Q: The target is the Tyr recombinase domain of tyrosine recombinase XerC from Mycobacterium sp.

Target sequence: TLPAVLRQDQARDALDAANSGAQQGDPLALRDRLIVEMLYATGIRVSELCGLDIDDVDTSRRLLRVLGKGDKQRTVPFGEPAEQALRAWLTSGRPALATAESGPALLLGARGRRLDPRQARTVVHETVGAVAGAPDIGPHGLRHSAATHLLEGGADLRIVQELLGHSTLATTQLYTHVTVARLRAVHD

Starting minibinder: MTKKERFEKALEYLAVLSKVYNEYEKLLTLEQLKVADDLGDIRVLAILNGEEVDINDIPQIFKEIYNSR

Predicted complex (target, then binder):
């Protein structure tokens, strides 16, 4: 049978569980809360999230600068829950994990280096997996669920296109028969 | 198609995509995962714009991505 898309209530439950797990201030729990909150709030790719630097985030304006393929960037807004997770991470989490080798990376692995996208994927699977009845999805599924939930809530299609980072592709024309060969030509 | 119909097709597409993505996630390189992300983006946007998208070929598409090393 086909897997279900994450419902809004299931997404809320996953985010609530991540928030509850972070209440004691453990740096990795604060990081994991931010990972899930930001992915859901913005719909960005996990590789884009892991590539963020501290300077890419404007907490006061709730804006995220995302650099896509071909050095193209886009600005993505996020809401209060992601802002709260971000402030907690920057205040209490990142300083506890940061080392001389952290550089400007926003998100860090346990050794203080830039977060590995595979670890971020694991965090998403584990966080969603803690919710009874929720389908097993990773960052890709969470990203698409966020976009679909925005449309269900009445968001303009242009907002959804910006959220998904459409400008990272060579063309803006949508296709029903895009092939791997075509995408690789655009990607390279 | 109506806005509601496009939304419903997008949900169906995402459900199939998510399942296949989970099967391949540990098998694909990070570069191959980026290709998969691009494909998903294009097809979700196509559906939301009212275009016809074949969801039944998703598993074959991921097989092609995997074999494109």
């Amino acid at each position: 049978t086909l897997p279900a898309v994450l419902r809004q209530d299931q997404a809320r439950d996953a985010l609530d569980a991540a928030n509850s797990g972070a209440q004691q201030g453990d740096p990795l729990a604060l990081r994991d809360r931010l990972i899930v909150e930001m992915l859901y709030a913005t719909g960005i790719r996990v590789s884009e999230l892991c590539g963020l630097d501290i300077d890419d985030v404007d907490t006061s304006r709730r804006l995220l600068r995302v650099l896509g393929k071909g050095d193209k960037q886009r600005t993505v807004p996020f809401g209060e829950p992601a802002e709260q997770a971000l402030r907690a991470w920057l205040t209490s989490g990142r300083p506890a994990l940061a080392t001389a080798e952290s550089g400007p990376a926003l998100l860090l692995g346990a050794r203080g280096r830039r977060l590995d996208p595979r670890q971020a994927r694991t965090v998403v699977h584990e966080t969603v997996g803690a919710v009874a009845g929720a389908p097993d999805i990773g960052p890709h599924g969470l990203r698409h669920s966020a976009a679909t939930h925005l449309l269900e809530g009445g968001a303009d299609l242009r907002i959804v296109q910006e959220l998904l980072g459409h400008s990272t592709l060579a063309t803006t024309q949508l296709y029903t028969h895009v092939t791997v060969a075509r995408l690789r030509a655009v990607h390279d | 198609m109506t806005k509601k119909e496009r939304f419903e097709k997008a949900l169906e597409y995402l459900a199939v995509l998510s399942k296949v993505y989970n099967e391949y996630e540990k098998l694909l390189t990070l570069e191959q995962l980026k290709v998969a992300d691009d494909l998903g983006d294009i097809r979700v946007l196509a559906i939301l714009n009212g275009e016809e998208v074949d969801i039944n070929d998703i598993p074959q598409i991921f097989k092609e991505i995997y074999n494109s090393r």

A: All structures and binding effects discussed here are predicted, and none is measured.

Q: What does mutating the binder's serine 18 to histidine do?

A: Predicted affinity rises sharply, and this variant becomes the reference. Ser18, in the binder's first helix, only grazes target Gly141. Histidine reaches the target's Ile137, His140, Gly141 and His144, and hydrogen bonds to both His144 and the backbone of Ala4. The ring probably helps by filling space while offering polar atoms to the groups around it.

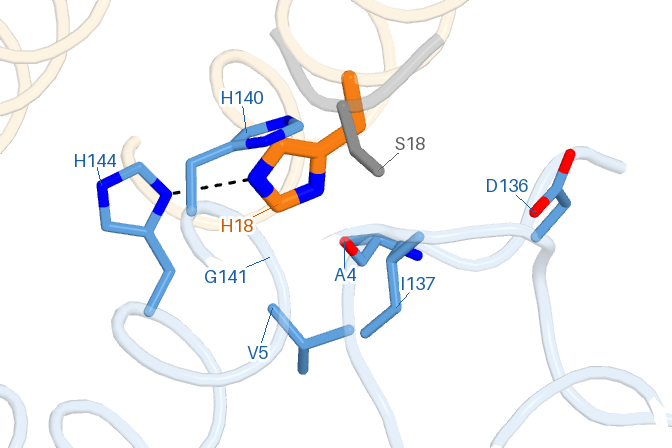
Serine 18 to histidine, with the old side chain in gray, the new one in orange and target residues, including Ala4, His140 and His144, in blue. In every panel, a dashed line is a polar contact in that particular model; the description keeps to bonds found in a majority of the models.

Q: With His18 in place, what about glutamate 51 to leucine?

A: Predicted affinity decreases, so the mutation is dropped. This binder loop position goes from brushing target Thr172 to resting against Gln173 and Thr176. However, binder His18 loses its hydrogen bond to target Ala4 and its contact with Ile137, which may outweigh the new packing.

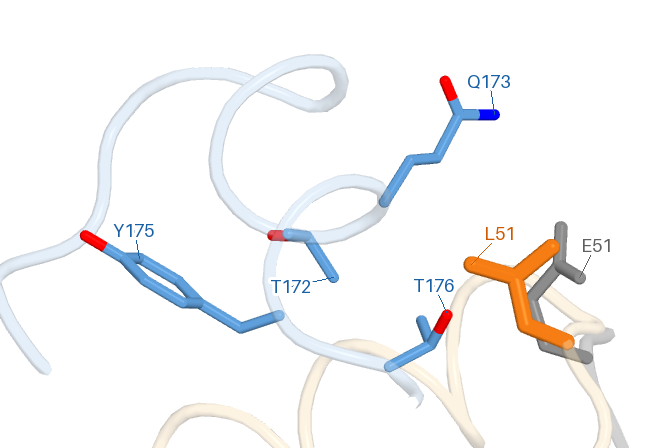
Glutamate 51 to leucine, beside target Thr172, Gln173, Tyr175 and Thr176.

Q: And histidine 18 to phenylalanine together with glutamate 25 to leucine?

A: The pair brings a large predicted loss, and the reference stands. Phenylalanine cannot make the side-chain hydrogen bonds of binder His18. Leucine likewise cannot replace the salt bridge from binder Glu25 to target Arg121, or its hydrogen bond to target His125. The variant cannot be placed reliably on the target, so its contacts are unknown, and neither mutation can be blamed alone.

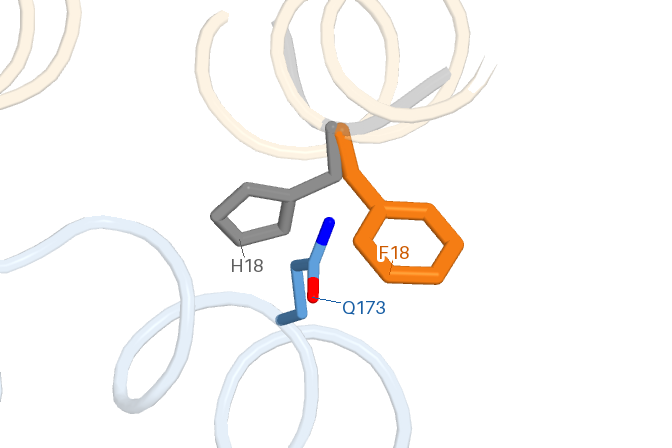
Histidine 18 to phenylalanine, with the old binder laid onto the new pose and target Gln173 drawn.

Q: How does glutamate 25 to tyrosine fare?

A: Predicted affinity falls steeply, so Glu25 stays in the binder's first helix. Tyrosine still lies against target His125, but the hydrogen bond to it and the salt bridge with target Arg121 are gone. Binder Asp41 also loses its salt bridge with target Arg45. Position 25 appears to need negative charge more than bulk.

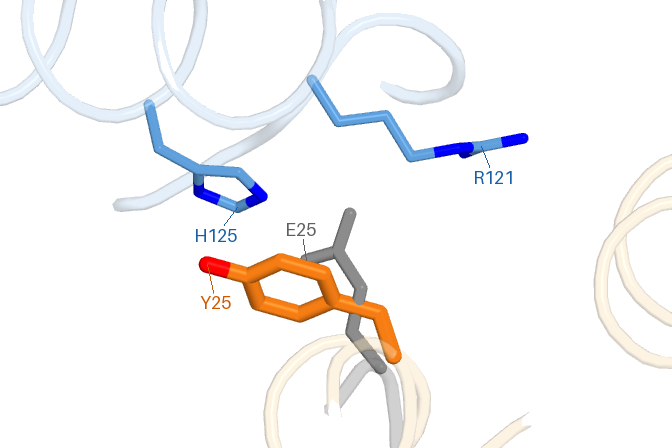
Glutamate 25 to tyrosine, with target Arg121 and His125.

Q: What about tyrosine 13 to phenylalanine plus leucine 39 to valine?

A: Predicted affinity is about the same, and neither is kept. Binder position 13 has no consistent target contact with either ring. At position 39, in the binder's second helix, valine meets target Tyr175 where leucine meets Leu183, plausibly an even trade of hydrophobic contacts.

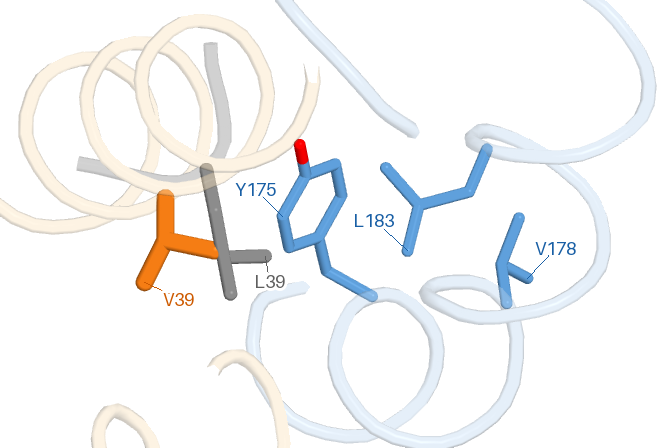
Leucine 39 to valine, near target Tyr175, Val178 and Leu183.

Q: What happens with isoleucine 42 to glutamate?

A: There is little predicted change, and the reference is retained. Binder Ile42 sits against target His166 and Tyr175, whereas glutamate only skims His166. The binder shifts, and its Asp38 gains hydrogen bonds to target His166, which may compensate for the lost packing.

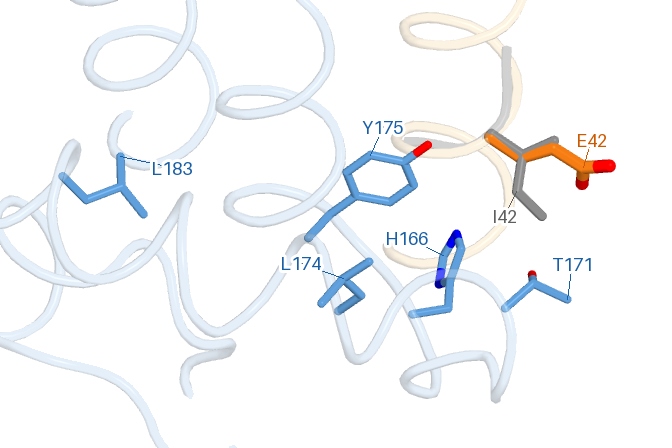
Isoleucine 42 to glutamate, with target residues including His166 and Tyr175.

Q: And tyrosine 13 to phenylalanine combined with arginine 43 to glycine?

A: Predicted affinity increases, and both mutations enter the reference. Binder Arg43, in the second helix, has only a glancing contact with target Tyr175, and neither Gly43 nor either ring at position 13 touches the target consistently. The contacts do not explain the gain, and neither mutation appears on its own, so the credit belongs to the pair.

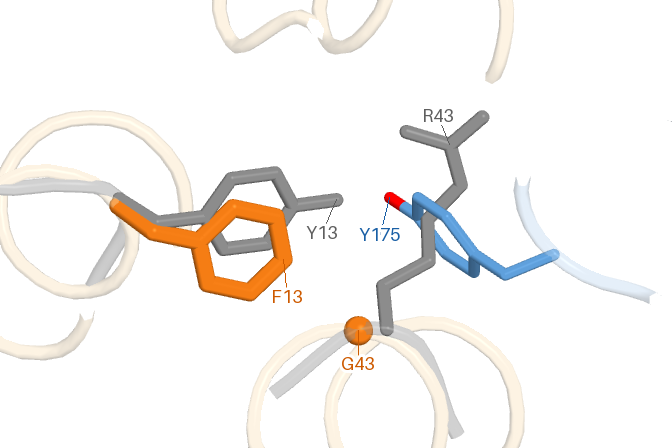
Arginine 43 to glycine and tyrosine 13 to phenylalanine, with target Tyr175.

Q: What does leucine 45 to glutamate do?

A: It is expected to hurt badly and is not kept. Leu45, in the binder's second helix, nestles against target Gln161 and Leu164. With glutamate, no dependable bound arrangement emerges. A likely reason is the cost of burying a charge against a largely nonpolar surface.

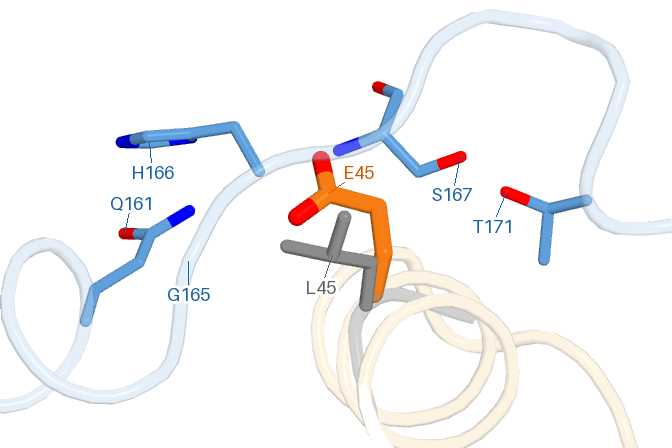
Leucine 45 to glutamate, with the old binder laid onto the new pose and target residues including Gln161 and His166.

Q: How about leucine 39 to isoleucine?

A: Predicted affinity holds roughly level, so the binder keeps Leu39. Isoleucine preserves the contact with target Leu183 and adds Tyr175, while the binder's first helix gains some contacts and loses others. The two similar hydrophobic side chains seem interchangeable here.

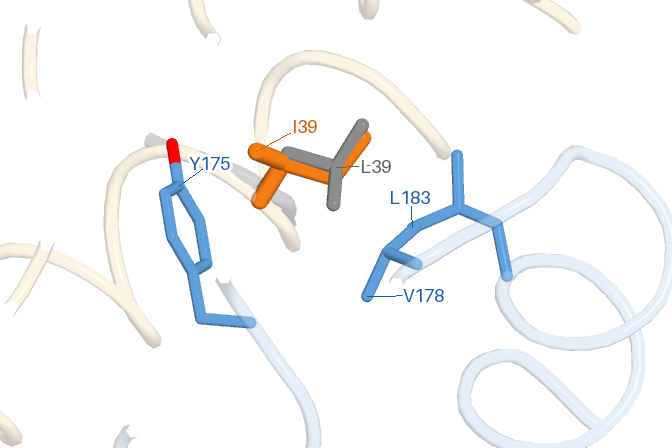
Leucine 39 to isoleucine, beside target Tyr175, Val178 and Leu183.

Q: And valine 44 to phenylalanine?

A: This gives a predicted gain and becomes the reference. Val44, in the binder's second helix, makes no lasting target contact, but phenylalanine reaches target Ala147 and Leu164. The larger ring probably covers a hydrophobic patch that valine is too short to use. Nearby, binder Asp41 gains a hydrogen bond to target His166 and gives up its salt bridge with Arg45.

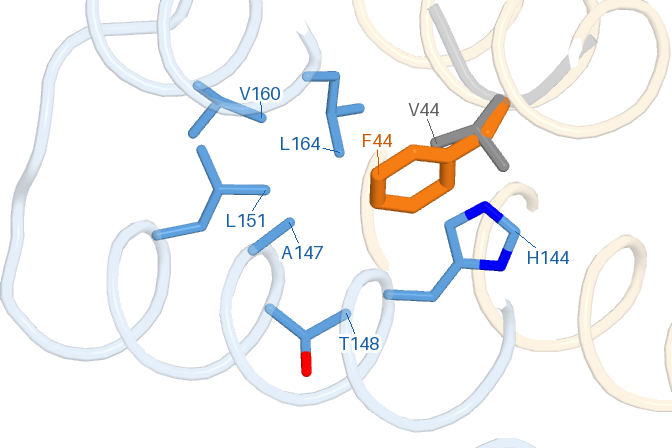
Valine 44 to phenylalanine, among target residues including Ala147, Leu151 and Leu164.

Q: What comes of leucine 11 to lysine?

A: Predicted affinity hardly moves, and the reference is unchanged. Leu11, in the binder's first helix, leans on target Ala4, while lysine only brushes Ala4 and Thr148. That contact may contribute little, or changes elsewhere may offset its loss, such as the restored salt bridge between binder Asp41 and target Arg45.

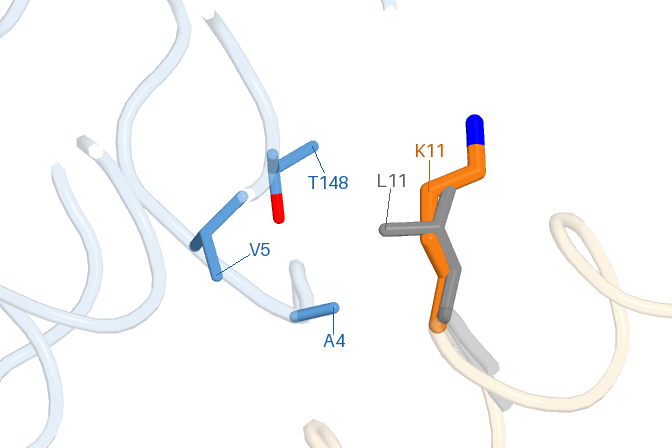
Leucine 11 to lysine, near target Ala4, Val5 and Thr148.

Q: What does leucine 39 to isoleucine do now that the binder carries Phe44?

A: Again the predicted effect is about neutral, and leucine stays. Both residues hydrogen bond through their backbone to target Tyr175. The side chain exchanges target Val178 and Leu183 for Tyr175 and Thr179, suggesting that this surface accepts several aliphatic shapes.

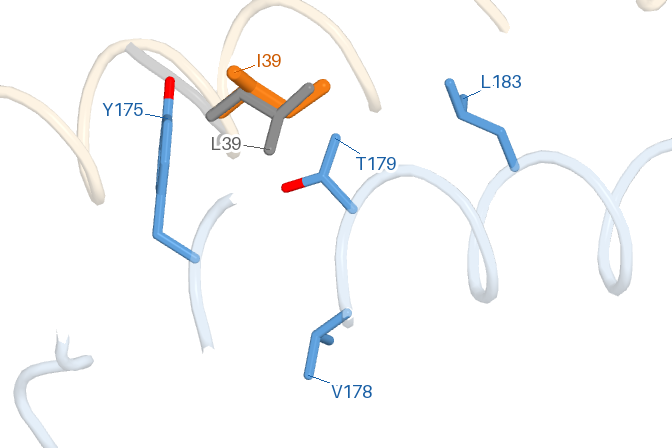
Leucine 39 to isoleucine, with target Tyr175, Val178, Thr179 and Leu183.

Q: What about histidine 18 to threonine along with glycine 43 to valine?

A: Predicted affinity falls, and neither is carried forward. Threonine makes only faint contacts and lacks histidine's hydrogen bonds to target Ala4 and His144. Valine settles against target Tyr175, which glycine scarcely reaches. Losing the binder's His18 network is a plausible cause, though this variant does not separate the two mutations.

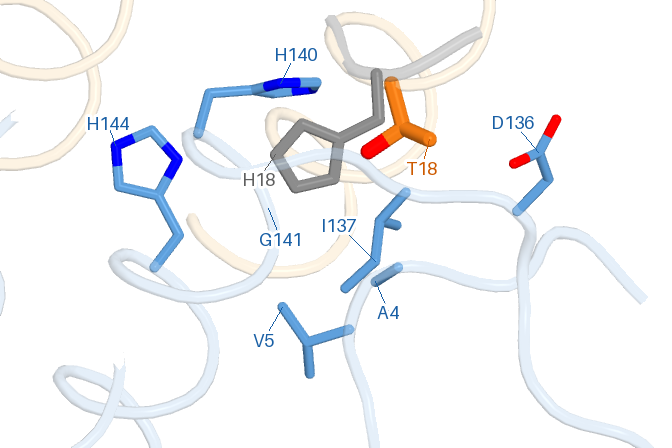
Histidine 18 to threonine, with target residues including Ala4, Ile137, His140 and His144.

Q: And aspartate 41 to glutamate?

A: The result is a predicted loss, so Asp41 remains in the binder's second helix. Aspartate forms a salt bridge with target Arg143 and hydrogen bonds to His144 and His166. Glutamate keeps the links to Arg143 and His166 and adds a salt bridge with target Arg45, but loses the His144 bond, while binder Asp38 loses its own bridge to Arg45. Since the charge is the same, the extra length probably fits this polar network less well.

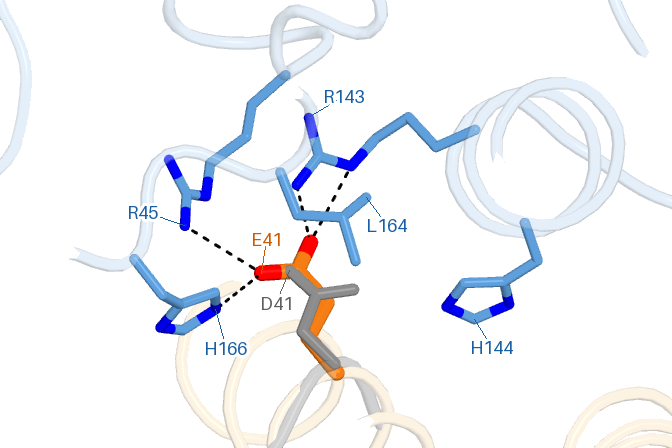
Aspartate 41 to glutamate, among target residues including Arg45, Arg143, His144 and His166.

Q: Which variant is best overall?

A: It is the one combining tyrosine 13 to phenylalanine, serine 18 to histidine, arginine 43 to glycine and valine 44 to phenylalanine. Its predicted affinity is far above that of the starting binder, and its interface is modelled with confidence.

Its sequence: MTKKERFEKALEFLAVLHKVYNEYEKLLTLEQLKVADDLGDIGFLAILNGEEVDINDIPQIFKEIYNSR

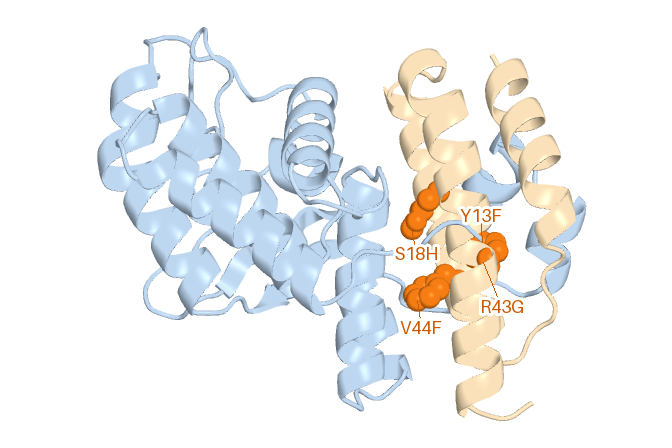
The whole complex, with the target in pale blue, the binder in pale orange and the side chains that differ from the start as orange spheres.

Q: What does this target want from a binder?

A: The predictions favor closely fitted polar contacts beside a hydrophobic patch. On the binder's first helix, that means histidine at 18, linking target Ala4 and His144, and glutamate at 25, facing target Arg121 and His125. On the second helix, they favor the short acid aspartate at 41 for target Arg143, His144 and His166, then phenylalanine at 44 and leucine at 45 around target Leu164. Binder Phe13 and Gly43 are favored as a pair, for unclear reasons.

Binder positions 11, 39 and 42 look more tolerant, at least of the residues considered here. The predictions argue against replacing the acid at 25, lengthening the one at 41, putting an acid at 45 or placing leucine at 51, and probably against replacing His18. New packing is not expected to help reliably when it comes at the expense of the central hydrogen bonds and salt bridges.